The surface covered here is helical and mixed in character: greasy patches of leucine, isoleucine and proline lie among histidine, asparagine, glutamine and charged side chains. It belongs to the KfrA N-terminal DNA-binding domain-containing protein from Vibrio, and the sequence used may be one domain of the full protein. The binder is a nanobody, which meets this surface through its second and third binding loops, CDR2 and CDR3. Every structure and every effect on binding described below is computed, a reasonable guess from a prediction model at best, and none has been measured.

Target: MKTAKPTAEQRLHEALNRLINGEPTKVKSKGQLTLNKINKEAGLGHSYIHKFPRLIEEATPIIEKYNQDRKLLLNNYLNIKEVELSELEKLRIEVNRERDLKDKYRNQKEDLEIKLKKLESLNNTLMYRVFELQNDINSSVTYMLENKV

Starting nanobody, the first parent sequence: QVQLVETGGGLVQTGGSLRLSCKASGRTSILKDVGWFRQAPGKERDFVAKIVLDVDSTTYADSVKGRFTISRDNASNMVYLLMNNLKPEDTAVYYCAAARQYSLLPEGTELWDYWGQGTQVTVSS

Here is the predicted structure of the unmutated complex.
């Protein structure tokens, strides 16, 4: 990695995306997403993110949505603990979780299936070509043996 | 794994309007941002506008603010660029682009993962 060093803005960009994906490297993933947390995850000095008002403007709606979604999820958990949810609601939550995971694995599977089909097609073509060449060699050898006599 | 197809380009007179469409197909659920870029002959590809799909937040280049509007239709996986009060300097090939990450630095073309083939917009005097 002897290429150009990432700019502070690139580091903030990457830090935000790591935090949203739940993959922070320098800060804890728990709690609200804040400008300070993004700044710390980027490895920048105190309040350095405030030097980039355009970046903050771009990030603010994303931060607000993340925190809203997190708050809704936490409220759902608290309601479950304090007021017993019906068996149907528990099953609905579980089904949605499994559906999301299934969709993730389906996408990964589809990528691998495309690659596998391409390799299988090439392999089948090459096997057929080998078979054809082997038959040509065998026919040439048989002809030569018959004509030696 | 995502295909973008632009439509709606053409010839229009100065002061006119045009609406570009971008149809996203394939694994569109992985996309975070969709945007528009343009490239005039002999120039680099320039950022025009973007929309953050899950929050509908929009960002515009200064040269098009107030004249262009980016929008989307969730049901059809369509993103639109409504271009009003067109000027000859808006003449370019317009490209739809999409990203799997939030593009906080939208002017950087390297941050956009998928690109369409482009559609020509020509604004005559």
């Amino acid at each position: 990695m002897k290429t150009a060093k990432p700019t502070a803005e690139q580091r903030l960009h990457e830090a935000l995306n790591r935090l949203i994906n739940g993959e922070p490297t320098k800060v804890k993933s728990k709690g609200q997403l804040t400008l300070n947390k993004i700044n710390k995850e980027a490895g920048l000095g105190h309040s350095y993110i405030h030097k980039f008002p355009r970046l903050i403007e771009e990030a603010t709606p994303i931060i607000e949505k993340y925190n809203q979604d997190r708050k809704l999820l936490l409220n759902n958990y608290l309601n479950i603990k304090e007021v017993e949810l019906s068996e149907l609601e528990k099953l609905r939550i579980e089904v949605n979780r499994e559906r999301d995971l299934k969709d993730k694995y389906r996408n990964q599977k589809e990528d691998l299936e495309i690659k596998l089909k391409k390799l299988e097609s090439l392999n089948n073509t090459l096997m057929y070509r080998v078979f054809e060449l082997q038959n040509d060699i065998n026919s040439s050898v048989t002809y030569m043996l018959e004509n030696k006599v | 794994q995502v295909q973008l197809v632009e439509t709606g380009g053409g010839l229009v007179q100065t002061g006119g309007s045009l609406r570009l469409s971008c149809k996203a197909s394939g694994r569109t659920s992985i996309l975070k941002d969709v945007g528009w870029f343009r490239q005039a002959p002999g120039k680099e590809r320039d950022f025009v506008a973007k929309i953050v799909l899950d929050v509908d937040s929009t960002t515009y280049a200064d040269s098009v603010k107030g004249r262009f509007t980016i929008s989307r239709d969730n049901a059809s996986n369509m993103v639109y660029l409504l271009m009003n009060n067109l000027k000859p300097e808006d003449t370019a090939v317009y490209y739809c682009a999409a990203a799997r990450q939030y593009s906080l630095l939208p002017e950087g073309t390297e941050l956009w993962d998928y690109w369409g083939q482009g559609t020509q917009v020509t604004v005559s005097s």

Residues are numbered sequentially along each chain shown, not by an antibody scheme. In the starting model, CDR2 lies over target residues Glu58 to Lys65, with binder Lys50 in a salt bridge to target Glu58. CDR3 supplies the rest: binder Tyr102 and Leu104 reach the greasy patches, and binder Glu107 pairs with target Arg54.

The first substitution is Ser103 to Met in CDR3. Ser103 makes only a light contact with target His13. In the Ser103 to Met variant, recognition of the target is predicted to improve over the running best. Met103 still touches His13 lightly and adds a light contact with target Glu58. The longer side chain probably covers a little more surface, though such faint contacts explain the gain only partly. Met103 enters the parent sequence.

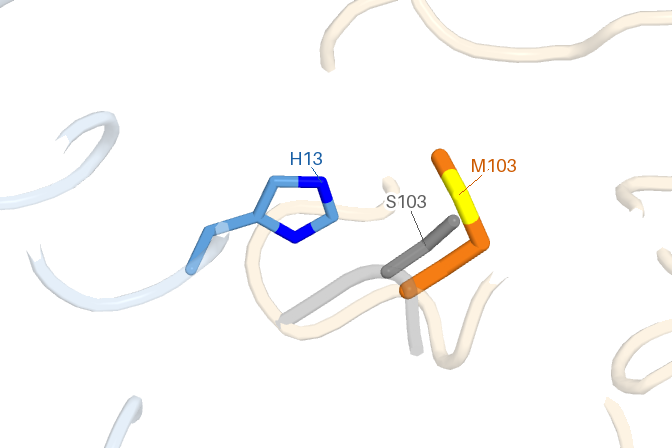
Ser103 to Met beside target His13, with the old side chain in gray, the new one in orange and the target's residues in blue. Only one of the repeated predictions is pictured each time, with dashes for its possible hydrogen bonds; a bond that most other predictions lack is treated as absent in the text.

Next is Glu110 to Ile, late in CDR3, where Glu110 has no steady contact with the target. For Glu110 to Ile, the model expects binding to fall sharply. It also finds no reliable placement for the variant. The contacts do not say why; perhaps a greasy residue in place of a charged one disturbs the loop itself. Glu110 stays.

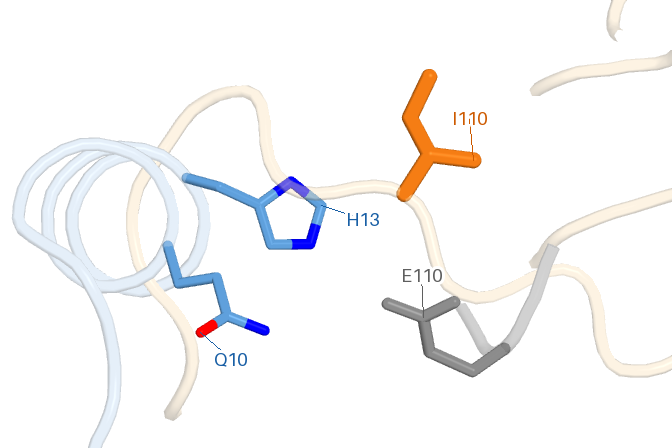
Glu110 to Ile, laid onto the earlier design's pose, with target Gln10 and His13.

Gln101 to Leu follows. In the parent sequence, Gln101 hydrogen-bonds to target His13 and rests against His13 and Asn17. Gln101 to Leu, predicted call: worse. Leu101 keeps its contact with Asn17 but loses His13. A likely reason is that a greasy side chain suits these polar neighbors less well than a polar one. The parent sequence keeps Gln101.

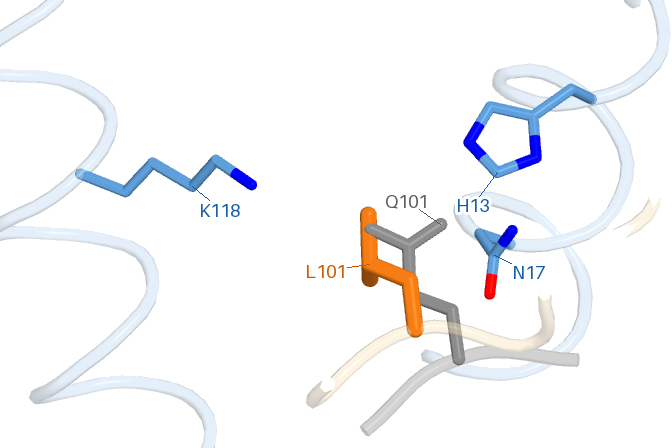
Gln101 to Leu, with target His13, Asn17 and Lys118.

The next substitution is Tyr102 to Thr. Tyr102 uses its backbone to hydrogen-bond with target His13 and Asn17, while its ring sits against target Ile20 and Ile62. In the Tyr102 to Thr variant, recognition of the target is predicted to be much poorer than in the running best. The model no longer places the binder with confidence. Thr has no ring to lay on the two isoleucines, which probably matters here. Tyr102 is retained.

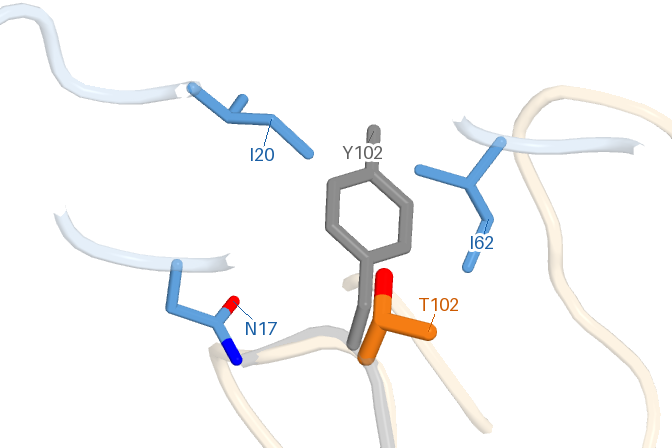
Tyr102 to Thr, laid onto the earlier design's pose, with target Asn17, Ile20 and Ile62.

At the same position, Tyr102 to His replaces one ring with a smaller, more polar one, starting from the same backbone bonds and isoleucine contacts. For Tyr102 to His, the model expects binding to hold. His102 keeps the backbone hydrogen bonds to His13 and Asn17 and still meets Ile62, but gives up Ile20. An aromatic ring, even a smaller one, seems to be enough. With no predicted gain, the parent sequence keeps Tyr102.

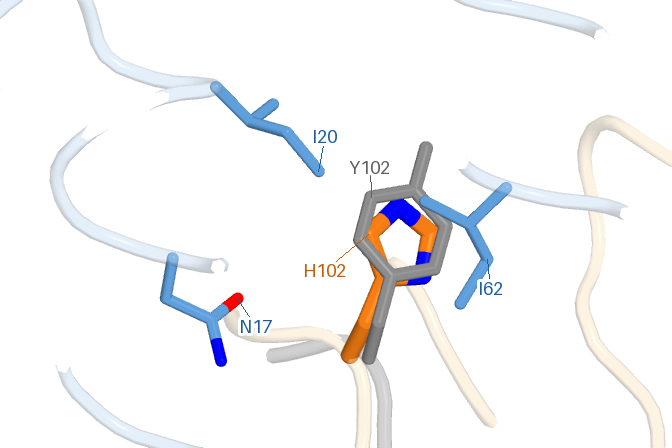
Tyr102 to His, with target Asn17, Ile20 and Ile62.

Tyr102 to Leu now tests a greasy side chain without a ring against the same isoleucines. Tyr102 to Leu, predicted call: much worse. No dependable pose comes back. Since Leu is greasy, a lack of greasiness cannot be the whole problem; the missing ring is the likelier one. Tyr102 stays.

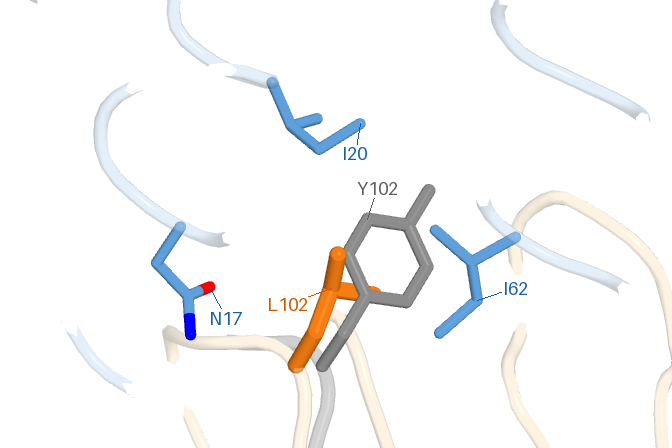
Tyr102 to Leu, with target Asn17, Ile20 and Ile62.

Arg27 to Tyr moves to CDR1, where Arg27 makes no steady contact with the target. In the Arg27 to Tyr variant, recognition of the target is predicted to equal that of the running best. Tyr27 makes no steady contact either, which fits a position outside the main interface. Arg27 remains.

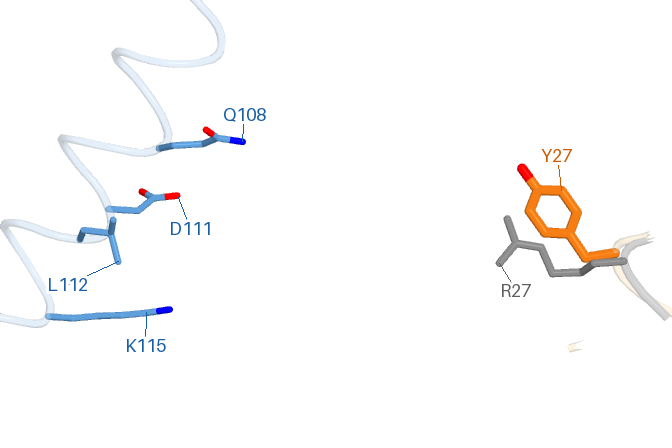
Arg27 to Tyr, with target Gln108, Asp111, Leu112 and Lys115.

Back in CDR3, the substitution is Leu105 to Gly. Leu105 lies against target Glu9 and Gln10. For Leu105 to Gly, the model expects binding to fall. The variant's placement is uncertain. Gly has no side chain to cover Glu9 and Gln10, and that loss is a plausible cause. The parent sequence keeps Leu105.

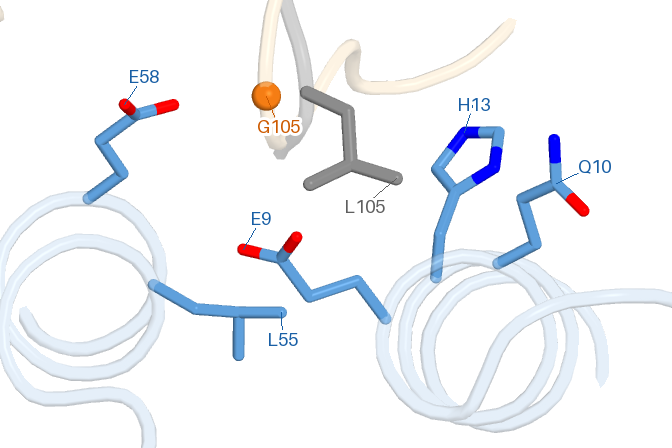
Leu105 to Gly, with target Glu9, Gln10, His13, Leu55 and Glu58.

Leu104 to Pro alters the residue with the widest reach, which touches target His13, Leu16, Leu55, Glu58 and Ala59. Leu104 to Pro, predicted call: much worse. The model cannot settle the binder on the surface. Pro is rigid as well as a poorer filler than Leu, so the loop's shape and its greasy contact may both suffer. Leu104 is kept.

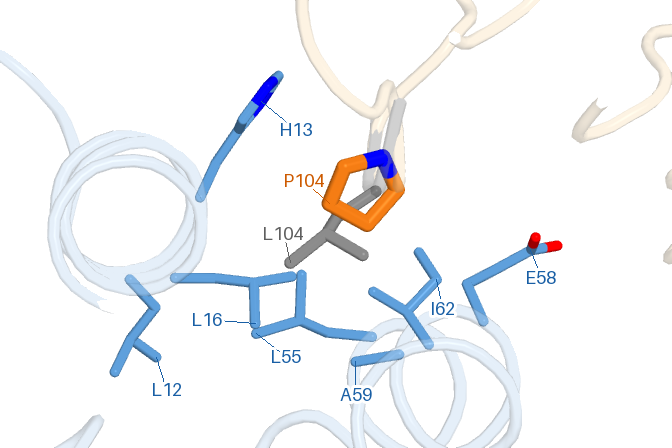
Leu104 to Pro, with target Leu12, His13, Leu16, Leu55, Glu58, Ala59 and Ile62.

Leu104 to Thr puts a smaller, partly polar side chain before the same five target residues. In the Leu104 to Thr variant, recognition of the target is predicted to be poorer than in the running best, though the drop is smaller than with Pro. Confidence in the pose is again lost. Thr offers less greasy surface to Leu16, Leu55 and Ala59, which probably accounts for the drop. Leu104 stays.

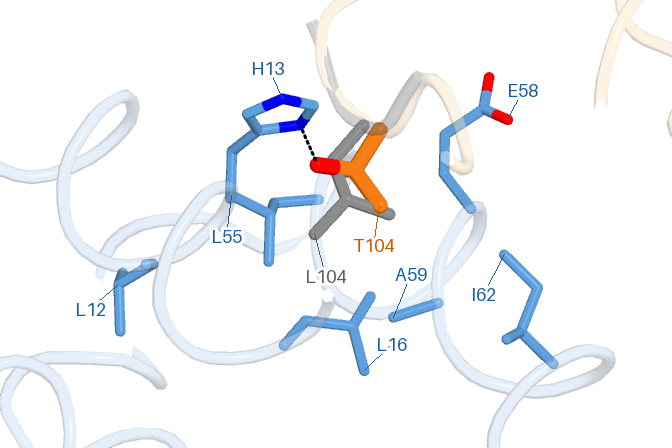
Leu104 to Thr, with target Leu12, His13, Leu16, Leu55, Glu58, Ala59 and Ile62.

Glu110 to Val returns to the charged position that has no steady target contact. For Glu110 to Val, the model expects binding to fall sharply. As with Ile, no trustworthy pose emerges. The contacts again give no direct explanation, but both greasy replacements cost the design heavily, so the acidic residue may help the loop hold its form. Glu110 remains.

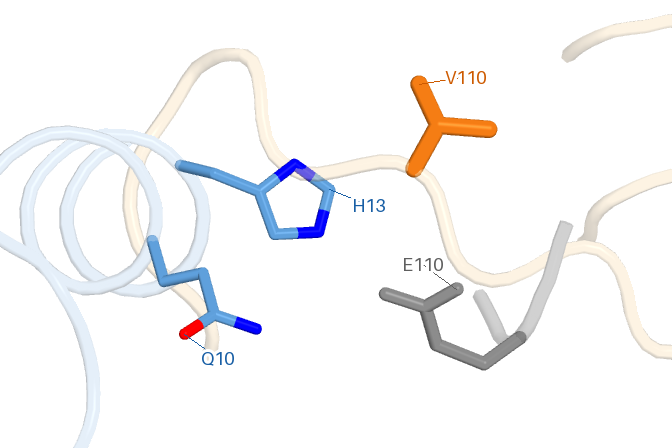
Glu110 to Val, laid onto the earlier design's pose, with target Gln10 and His13.

Lys50 to Thr concerns the CDR2 residue that forms a salt bridge with target Glu58. Lys50 to Thr, predicted call: much worse. The binder's placement becomes unreliable. Thr carries no charge to answer Glu58, which is the simplest explanation. The parent sequence keeps Lys50.

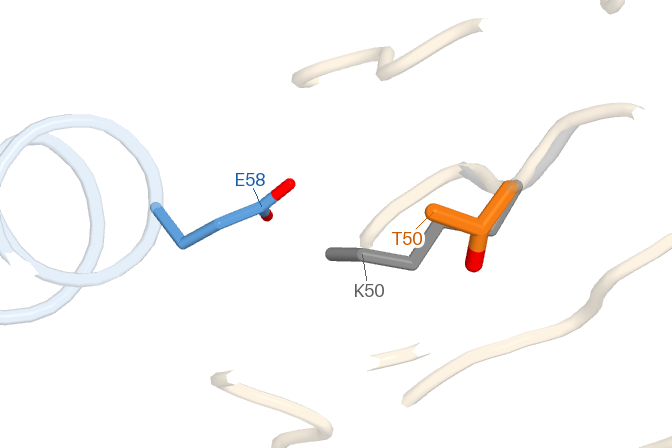
Lys50 to Thr, laid onto the earlier design's pose, with target Glu58.

Tyr102 to Met offers a long, flexible, greasy side chain where the ring meets Ile20 and Ile62. In the Tyr102 to Met variant, recognition of the target is predicted to be much poorer than in the running best. The pose is not dependable. Met has length and greasiness but no ring, in line with the results for Leu and Thr. Tyr102 stays.

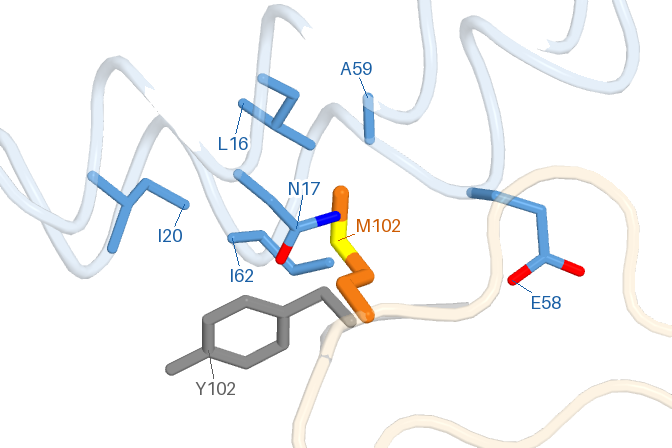
Tyr102 to Met, laid onto the earlier design's pose, with target Leu16, Asn17, Ile20, Glu58, Ala59 and Ile62.

Asp54 to Tyr is in CDR2, where Asp54 rests against target Lys65. For Asp54 to Tyr, the model expects binding to rise. Tyr54 covers Lys65 and target Tyr66 and hydrogen-bonds to target Asp69. Nearby, binder Val52 now meets Ile62, and contacts from Val55 to Pro61 and from Tyr102 to Asn17 are also gained. A larger side chain that is both aromatic and able to hydrogen-bond probably suits this mixed patch. Tyr54 joins Met103 in the parent sequence.

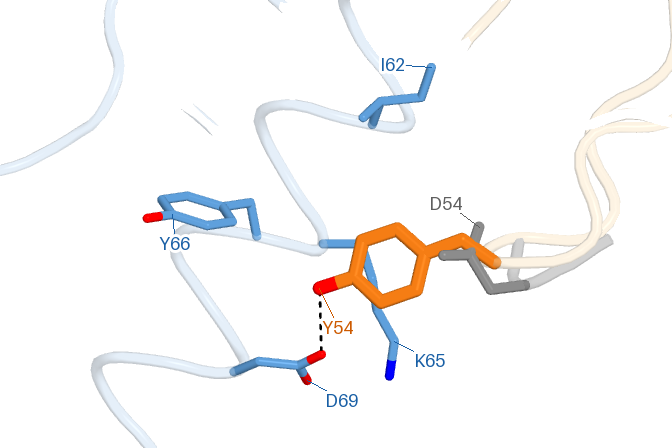
Asp54 to Tyr, with target Ile62, Lys65, Tyr66 and Asp69.

Gly108 to Leu adds a side chain in CDR3 where Gly108 has no steady target contact. Gly108 to Leu, predicted call: better. Leu108 now lies against target Gln10, and this extra coverage is the likely source of the gain. The parent sequence carries Met103, Tyr54 and Leu108.

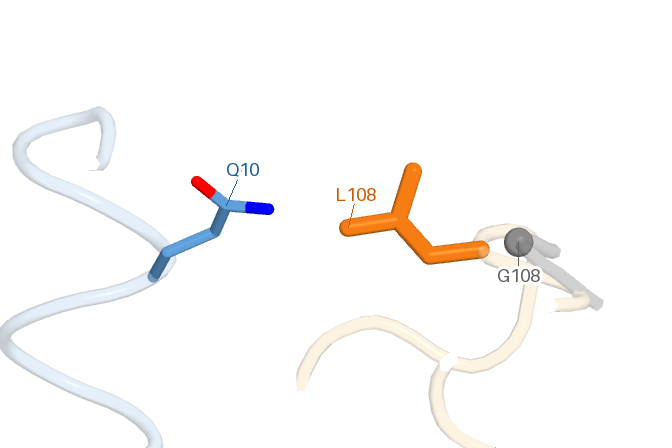
Gly108 to Leu, with target Gln10.

Tyr54 to Ser revisits CDR2. Tyr54 covers Lys65 and Tyr66, and its side chain hydrogen-bonds to Asp69 and to the backbone of Lys65. In the Tyr54 to Ser variant, recognition of the target is predicted to be poorer than in the running best. Ser54 keeps only a slight touch on Lys65, and the contacts of Val52 with Ile62 and Val55 with Pro61 disappear. Ser is probably too small to span the patch. Tyr54 is retained.

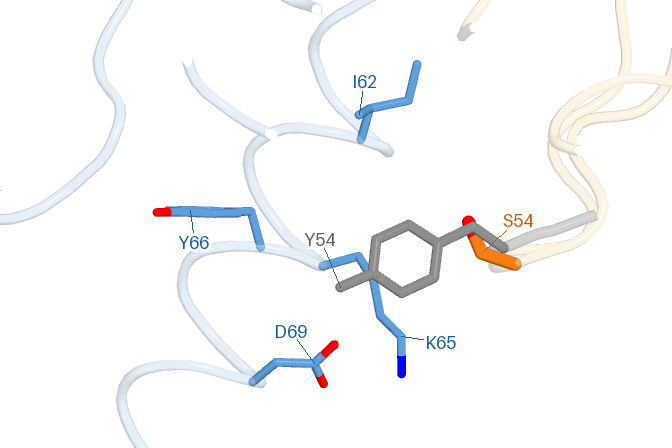
Tyr54 to Ser, with target Ile62, Lys65, Tyr66 and Asp69.

Gln101 to Thr tries a shorter polar side chain where Gln101 bonds to His13 and rests against His13 and Asn17. For Gln101 to Thr, the model expects binding to hold. Thr101 keeps Asn17 but loses His13, and Tyr54 loses its bond to the Lys65 backbone. Leu101 lost His13 too and was predicted worse, so that loss alone does not settle the matter; staying polar may be what helps Thr. Gln101 stays.

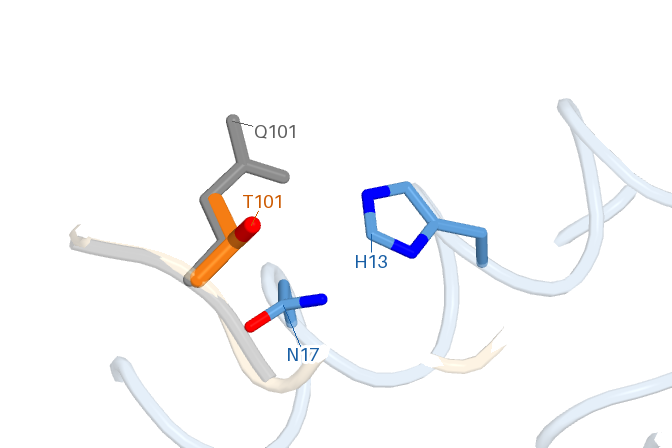
Gln101 to Thr, with target His13 and Asn17.

Ser57 to Thr adds a little bulk in CDR2, where Ser57 rests against target Pro61. Ser57 to Thr, predicted call: no difference. Thr57 keeps the Pro61 contact, and neighboring Val55 gains one with Ile62. The two side chains are similar in size and polarity, which may be why so little changes. Ser57 stays.

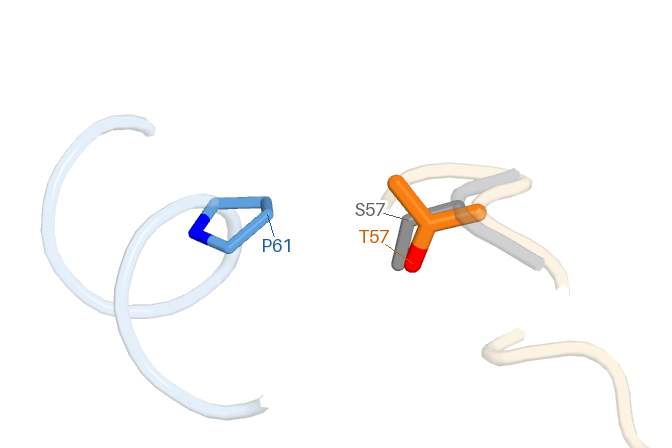
Ser57 to Thr, with target Pro61.

The overall best is therefore the starting nanobody with Met103, Tyr54 and Leu108. It is predicted to bind far better than the start, through an interface the model holds with moderate confidence.

Best design: QVQLVETGGGLVQTGGSLRLSCKASGRTSILKDVGWFRQAPGKERDFVAKIVLYVDSTTYADSVKGRFTISRDNASNMVYLLMNNLKPEDTAVYYCAAARQYMLLPELTELWDYWGQGTQVTVSS

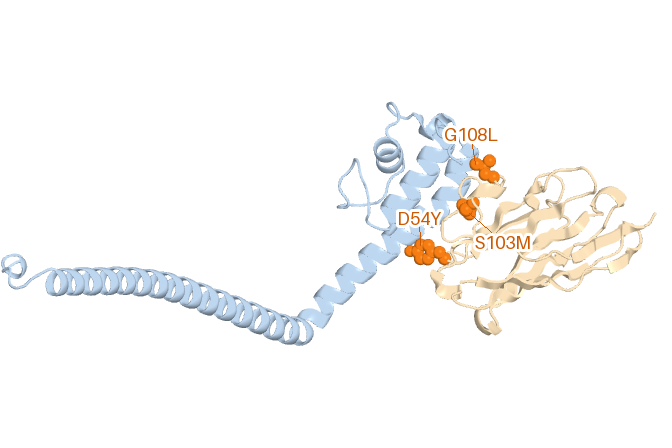
The whole final complex, with the target in pale blue, the binder in pale orange and the side chains that differ from the start as orange spheres.

Taken together, the predictions favor a binder that answers each part of this helical surface in kind. Position 50 wants a positive charge facing target Glu58; the uncharged Thr is predicted to fail there. Position 102 wants an aromatic ring near Ile20 and Ile62: Tyr and His serve about equally, while Thr, Leu and Met do not. Position 104 favors Leu among His13, Leu16, Leu55 and Ala59, and both Pro and Thr weaken the prediction. Position 105 needs a real side chain over Glu9 and Gln10, not Gly.

Position 54 rewards a large aromatic side chain that can also hydrogen-bond, since Tyr is predicted to beat both Asp and Ser beside Lys65, Tyr66 and Asp69. Leu at 108 and Met at 103 add smaller areas of coverage, each resting on a single comparison. Position 101 seems to prefer a polar residue, with Gln and Thr level and Leu worse. Positions 27 and 57 tolerate the one change tried at each. Glu110 is best left alone: Ile and Val are both predicted to be very costly there, for reasons the contacts do not show.